Mutating a minibinder against a DUF3455 domain-containing protein

Target, a DUF3455 domain-containing protein from Actinomycetes: MGVDAPPALKVPDGNRLTSVLAAEGVQTYSCTGVWKLLEPAATLWAKKDPSLRTVALHSRGPVRVSTVDGSAVNAAAIANSPKPGTIPELLLQATATRGTGILGGVSYIQRLDTRGGVAPTTACGGTEQISVPCSAVYAFYKPAK

Starting binder: QLPYMPYKLNRSERTHYRIILRRNGGDVKKASKELYRAMKYMREAYKAFGLSPDDTSNNEEDQ

Every structure here, and every gain, loss or lack of change, is computed rather than measured.

Round 1. With the starting binder as the template, what follows from mutating phenylalanine 49 to histidine and glutamate 61 to aspartate? Result: Predicted binding is reduced, so the template stays. His49, on the second helix, hydrogen-bonds to target Asn74 but loses Phe49's packing against Val63, Ala72, Val73 and Arg98. Binder position 61 has little contact either way. A polar ring probably suits this largely nonpolar patch poorly, though neither mutation is tested alone.

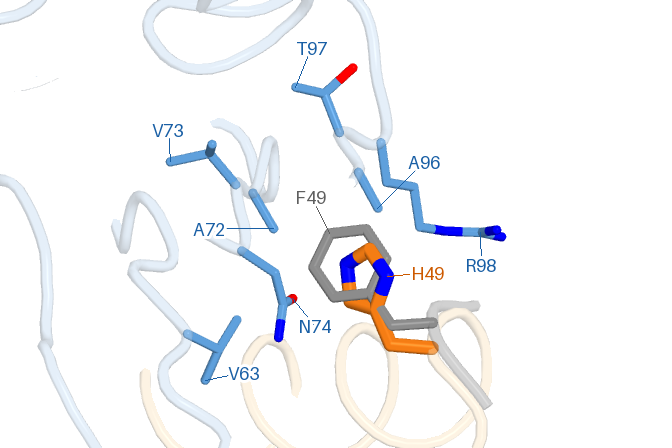
Phenylalanine 49 (old side chain, gray) to histidine (new, orange), with target Val63, Ala72 and Asn74 in blue. In every panel, a dashed line is a polar contact in that particular model; the text follows the consensus of the predictions, so the two can differ.

Round 2. What do serine 12 to glutamate and proline 53 to valine do? Result: Predicted binding is unchanged, and neither is kept. Glu12 forms a salt bridge with target Arg60 but sits near the like-charged Glu39, formerly Ser12's hydrogen-bond partner. Val53 loses a backbone hydrogen bond to Arg60. Gains and losses may cancel.

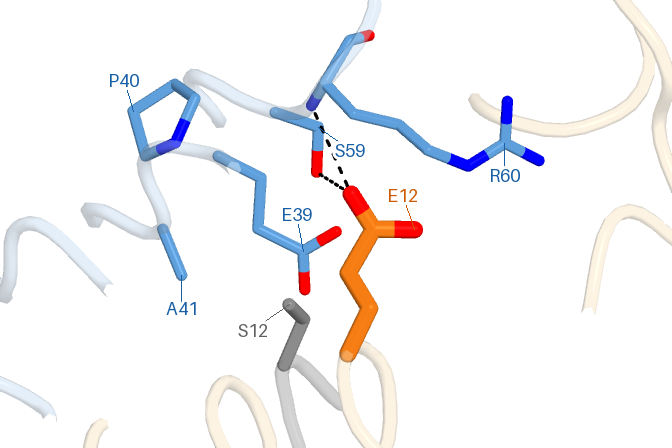
Serine 12 to glutamate, beside target Glu39, Ser59 and Arg60.

Round 3. How does glutamate 60 to proline fare in the binder's tail? Result: Predicted affinity is similar, so the template stands. A salt bridge to target Lys36 gives way to a light touch on Leu37, suggesting that the bridge contributes little.

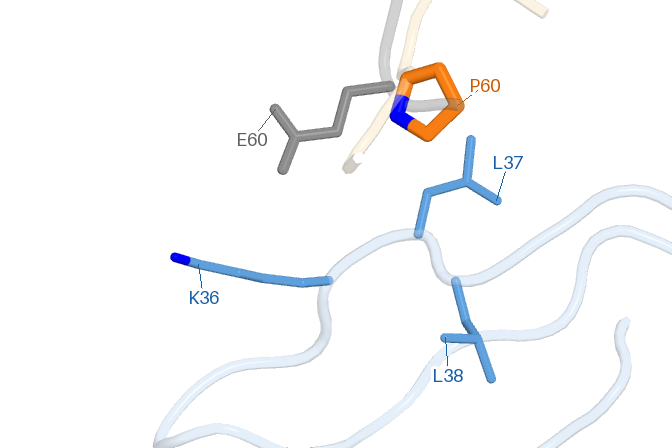
Glutamate 60 to proline, near target Lys36 and Leu37.

Round 4. What if the tail takes glutamate 61 to lysine and glutamine 63 to arginine? Result: Predicted binding holds level, and both are dropped. Lys61, like Glu61, only grazes the target. Residue 63 exchanges contacts with target Pro40 and His58 for Leu37 and Arg111, apparently an even trade.

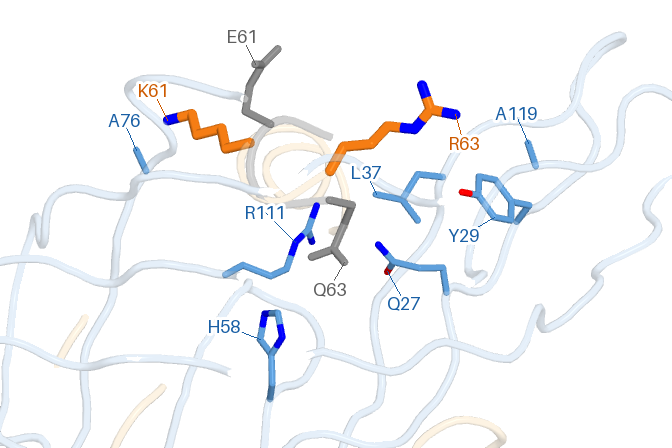
Glutamate 61 to lysine and glutamine 63 to arginine, with target Leu37, His58, Ala76 and Arg111.

Round 5. What comes of asparagine 59 to aspartate? Result: Predicted affinity is about the same, and Asn59 stays. Asp59 retains contact with target Arg60 and Gly61 but loses Leu38, Glu39 and Pro40, so those tail contacts seem dispensable.

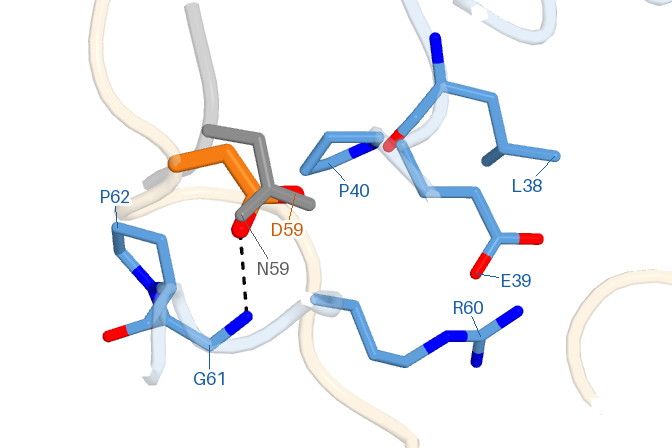
Asparagine 59 to aspartate, among target Leu38, Arg60 and Gly61.

Round 6. How do alanine 45 to glutamate and tyrosine 46 to leucine affect the complex? Result: They are predicted to destabilize it and are discarded. Glu45 adds a salt bridge to target Arg98, but Leu46 loses the tyrosine's hydrogen bond to the target Arg60 backbone and most of its packing against Arg60 and Val63. Binder Phe49 also loses contacts. Looser packing along the second helix may outweigh the bridge, and either mutation could be responsible.

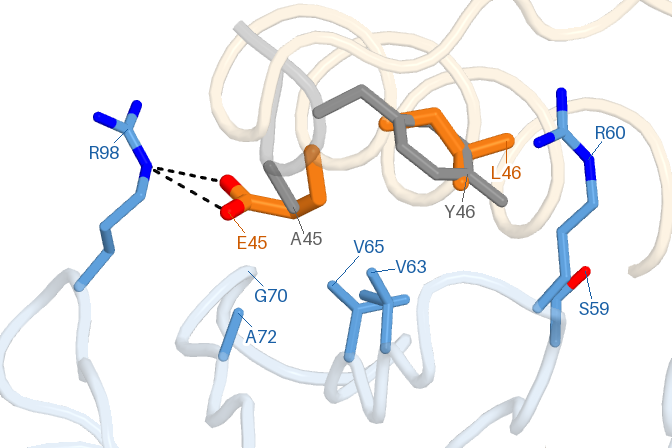
Alanine 45 to glutamate and tyrosine 46 to leucine, with target Arg60, Val63, Val65 and Arg98.

Round 7. What does histidine 16 to glutamine do on the first helix? Result: Predicted affinity is higher, and this design becomes the template. His16 rests against target Ala41, Ala42 and Leu57. Gln16 still packs against Ala41 and Leu57, and adds hydrogen bonds to Ser59 and the backbones of Ala42 and His58. Its flexible amide, both donor and acceptor, probably satisfies polar groups that the rigid ring misses.

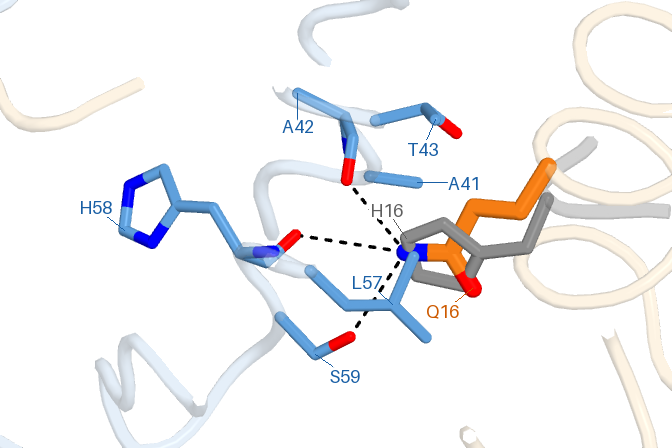
Histidine 16 to glutamine, with target Ala42, Leu57, His58 and Ser59.

Round 8. What happens with arginine 37 to lysine on the second helix? Result: Predicted binding is unchanged, so Arg37 remains. Lysine keeps the charge but loses hydrogen bonds to the backbones of target Thr67 and Val68, which appear to matter little.

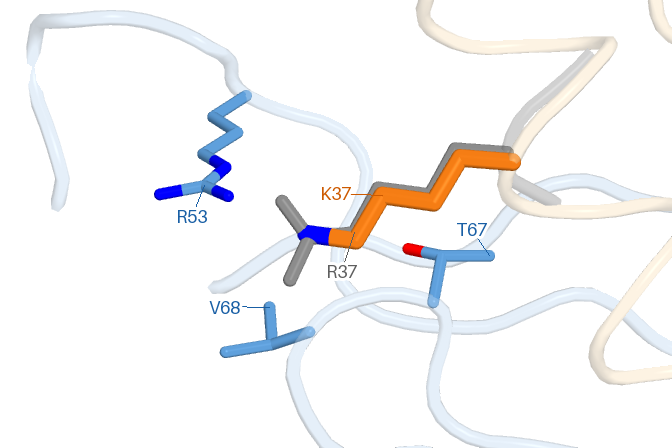
Arginine 37 to lysine, near target Thr67 and Val68.

Round 9. How do glutamine 16 to serine and asparagine 59 to phenylalanine fare? Result: Predicted affinity is lower, and the template is retained. Ser16 makes none of glutamine's hydrogen bonds to the target, while Phe59 trades a hydrogen bond to the target Leu38 backbone for packing against Gly61. Serine is plausibly too short, although Phe59 may share the blame.

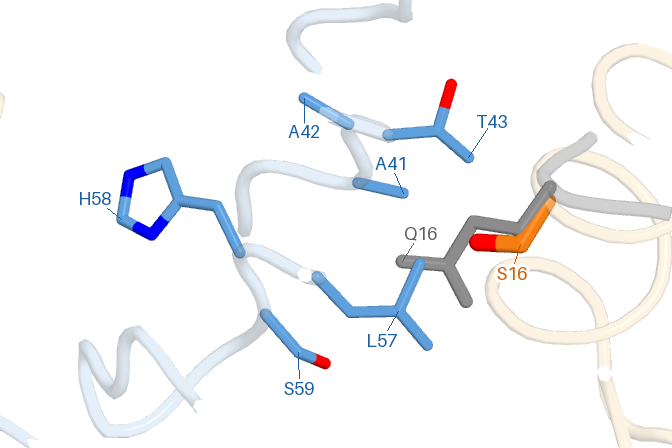
Glutamine 16 to serine, with target Ala42, Leu57, His58 and Ser59.

Round 10. What about arginine 37 to tyrosine? Result: The predicted effect is neutral, and the mutation is set aside. Tyr37 loses the bonds to target Thr67 and Val68 and finds no lasting partner. As with lysine, the loss seems affordable.

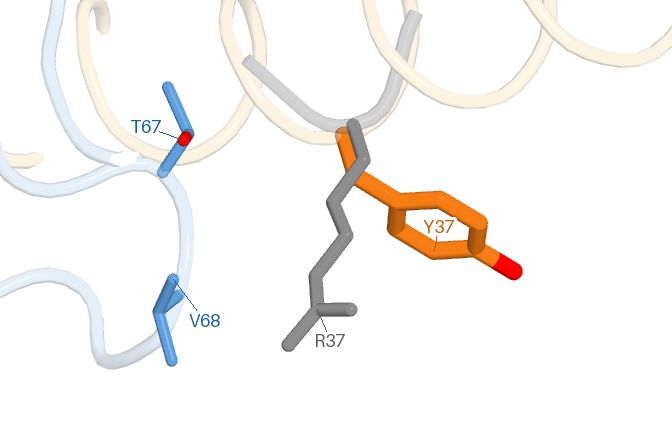
Arginine 37 to tyrosine, near target Thr67 and Val68.

Round 11. What does glutamate 34 to valine do on the second helix? Result: Predicted affinity stays level, and Glu34 remains. Packing replaces a hydrogen bond to target Thr54, which binder Ile20 now also touches. Threonine, with both a hydroxyl and a methyl group, may accept either kind of partner.

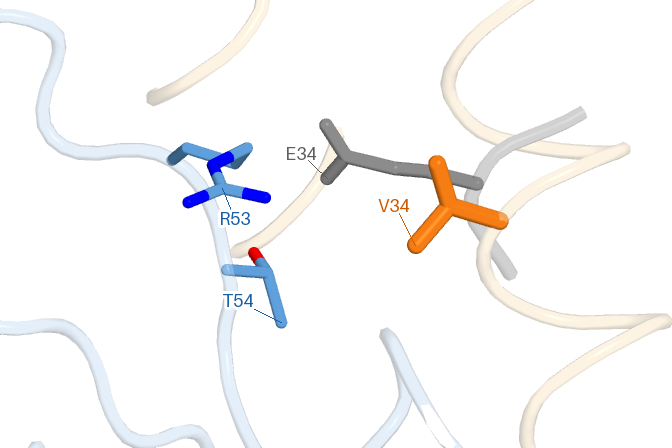
Glutamate 34 to valine, beside target Arg53 and Thr54.

Round 12. How does glutamate 60 to leucine compare with the template? Result: Predicted binding is similar, and leucine is not kept. Both side chains merely brush target Leu37, and leucine also skims Ala76, probably burying little of its nonpolar surface.

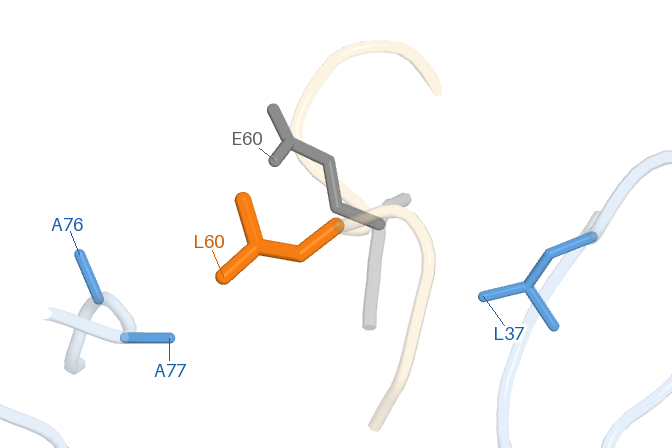
Glutamate 60 to leucine, near target Leu37 and Ala76.

Round 13. What follows from serine 12 to alanine on the first helix? Result: Predicted affinity is unchanged, as is the template. Removing the hydroxyl removes the hydrogen bond to target Glu39, leaving faint contact with Glu39 and Ala41. That bond seems optional.

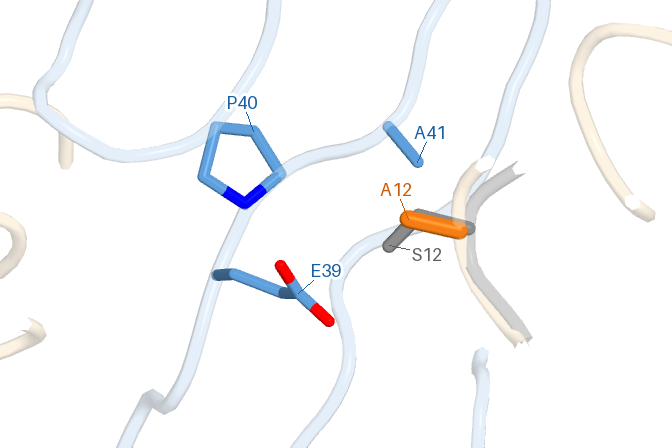
Serine 12 to alanine, beside target Glu39 and Ala41.

Round 14. What comes of phenylalanine 49 to methionine with glutamate 60 to valine? Result: The pair is predicted neither to stabilize nor to destabilize the complex, and is left behind. Met49 preserves phenylalanine's target contacts except Val63, and Val60 settles against target Leu37. Methionine covers more of the patch than histidine does, consistent with a preference for nonpolar bulk.

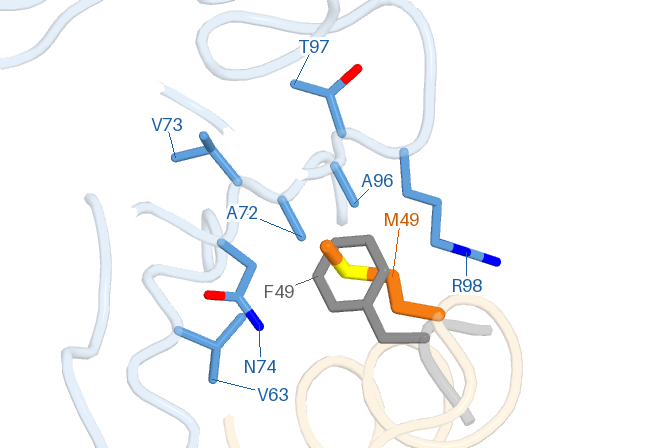
Phenylalanine 49 to methionine, with target Val63, Ala72, Val73 and Arg98.

Round 15. What do alanine 38 to tryptophan and methionine 42 to phenylalanine do? Result: Predicted binding is greatly reduced, and both are rejected. Trp38 keeps target Leu57 but loses Thr67, while Phe42 meets the same target residues as methionine: Leu57, Ser59, Val63 and Val65. Binder Gln16 loses its packing against Leu57 and its hydrogen bond to Ser59. Added bulk on the second helix, from either mutation or both, may displace it.

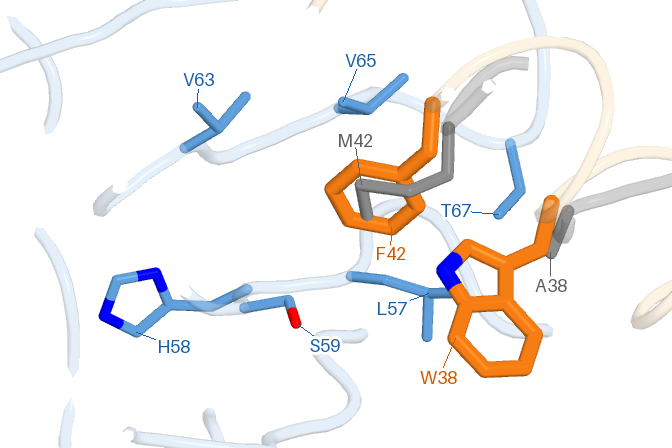
Alanine 38 to tryptophan and methionine 42 to phenylalanine, over target Leu57, Ser59, Val65 and Thr67.

Round 16. How does glutamine 63 to aspartate fare? Result: Predicted affinity is about the same, so Gln63 stays. Asp63 lets go of target Gln27, Cys134 and Tyr138, while binder Glu60 gains packing and a salt bridge to target Arg64. The tail may compensate by rearranging.

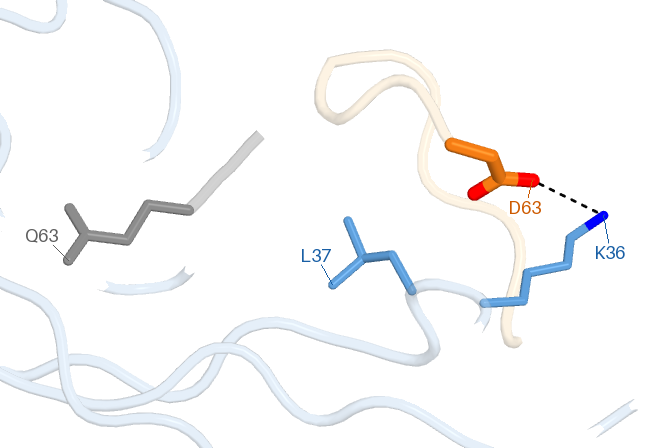
Glutamine 63 to aspartate, with the old binder overlaid on the new pose near target Lys36 and Leu37.

Round 17. What happens with valine 28 to glutamate and alanine 38 to glycine? Result: Predicted binding is improved, and both enter the template. Residue 28 has no persistent target contact in either form. Ala38 packs against target Leu57 and Thr67, whereas Gly38 only grazes them, so contacts at the mutated positions do not explain the gain. Elsewhere, binder Arg11, Ile20 and Arg23 gain interactions with target Gln129, Thr54 and Thr43, respectively. The helices may seat better, but neither mutation can be credited alone.

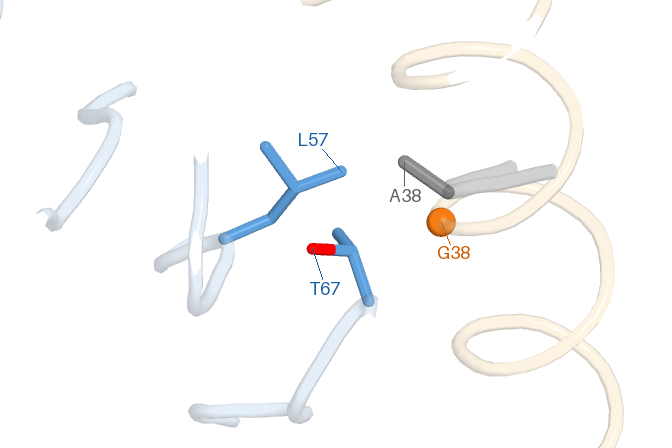
Alanine 38 to glycine, beside target Leu57 and Thr67.

The best design combines histidine 16 to glutamine, valine 28 to glutamate and alanine 38 to glycine. Its predicted affinity is higher than the starting binder's, and its interface is modelled with confidence.

Final binder: QLPYMPYKLNRSERTQYRIILRRNGGDEKKASKELYRGMKYMREAYKAFGLSPDDTSNNEEDQ

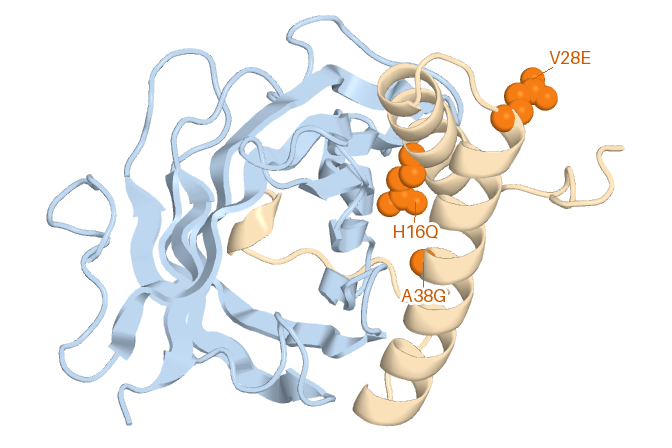
The final complex, with the target pale blue, the binder pale orange and the mutated side chains as orange spheres.

The predictions favor a binder that lays two helices across the target's strands. The clearest preference is glutamine at binder position 16, whose amide reaches target Ser59 and the nearby backbone. Position 49 appears to need a large nonpolar side chain, phenylalanine or methionine, for the target patch around Ala72 and Val73. The favored design also keeps Met42 and Tyr46, has a small residue at 38 and carries Glu28, although the evidence for these positions, as for 49, comes from paired mutations. Binder Arg22 and Arg23 pair with target Glu24, and binder Glu44 with target Arg98, but these binder residues go untested.

The predictions argue against combined bulk at 38 and 42 and, more tentatively, against serine at 16, histidine at 49, or glutamate at 45 together with leucine at 46. The mutations tried at 12, 34, 37 and in the tail bring no predicted gain, even where a new salt bridge appears.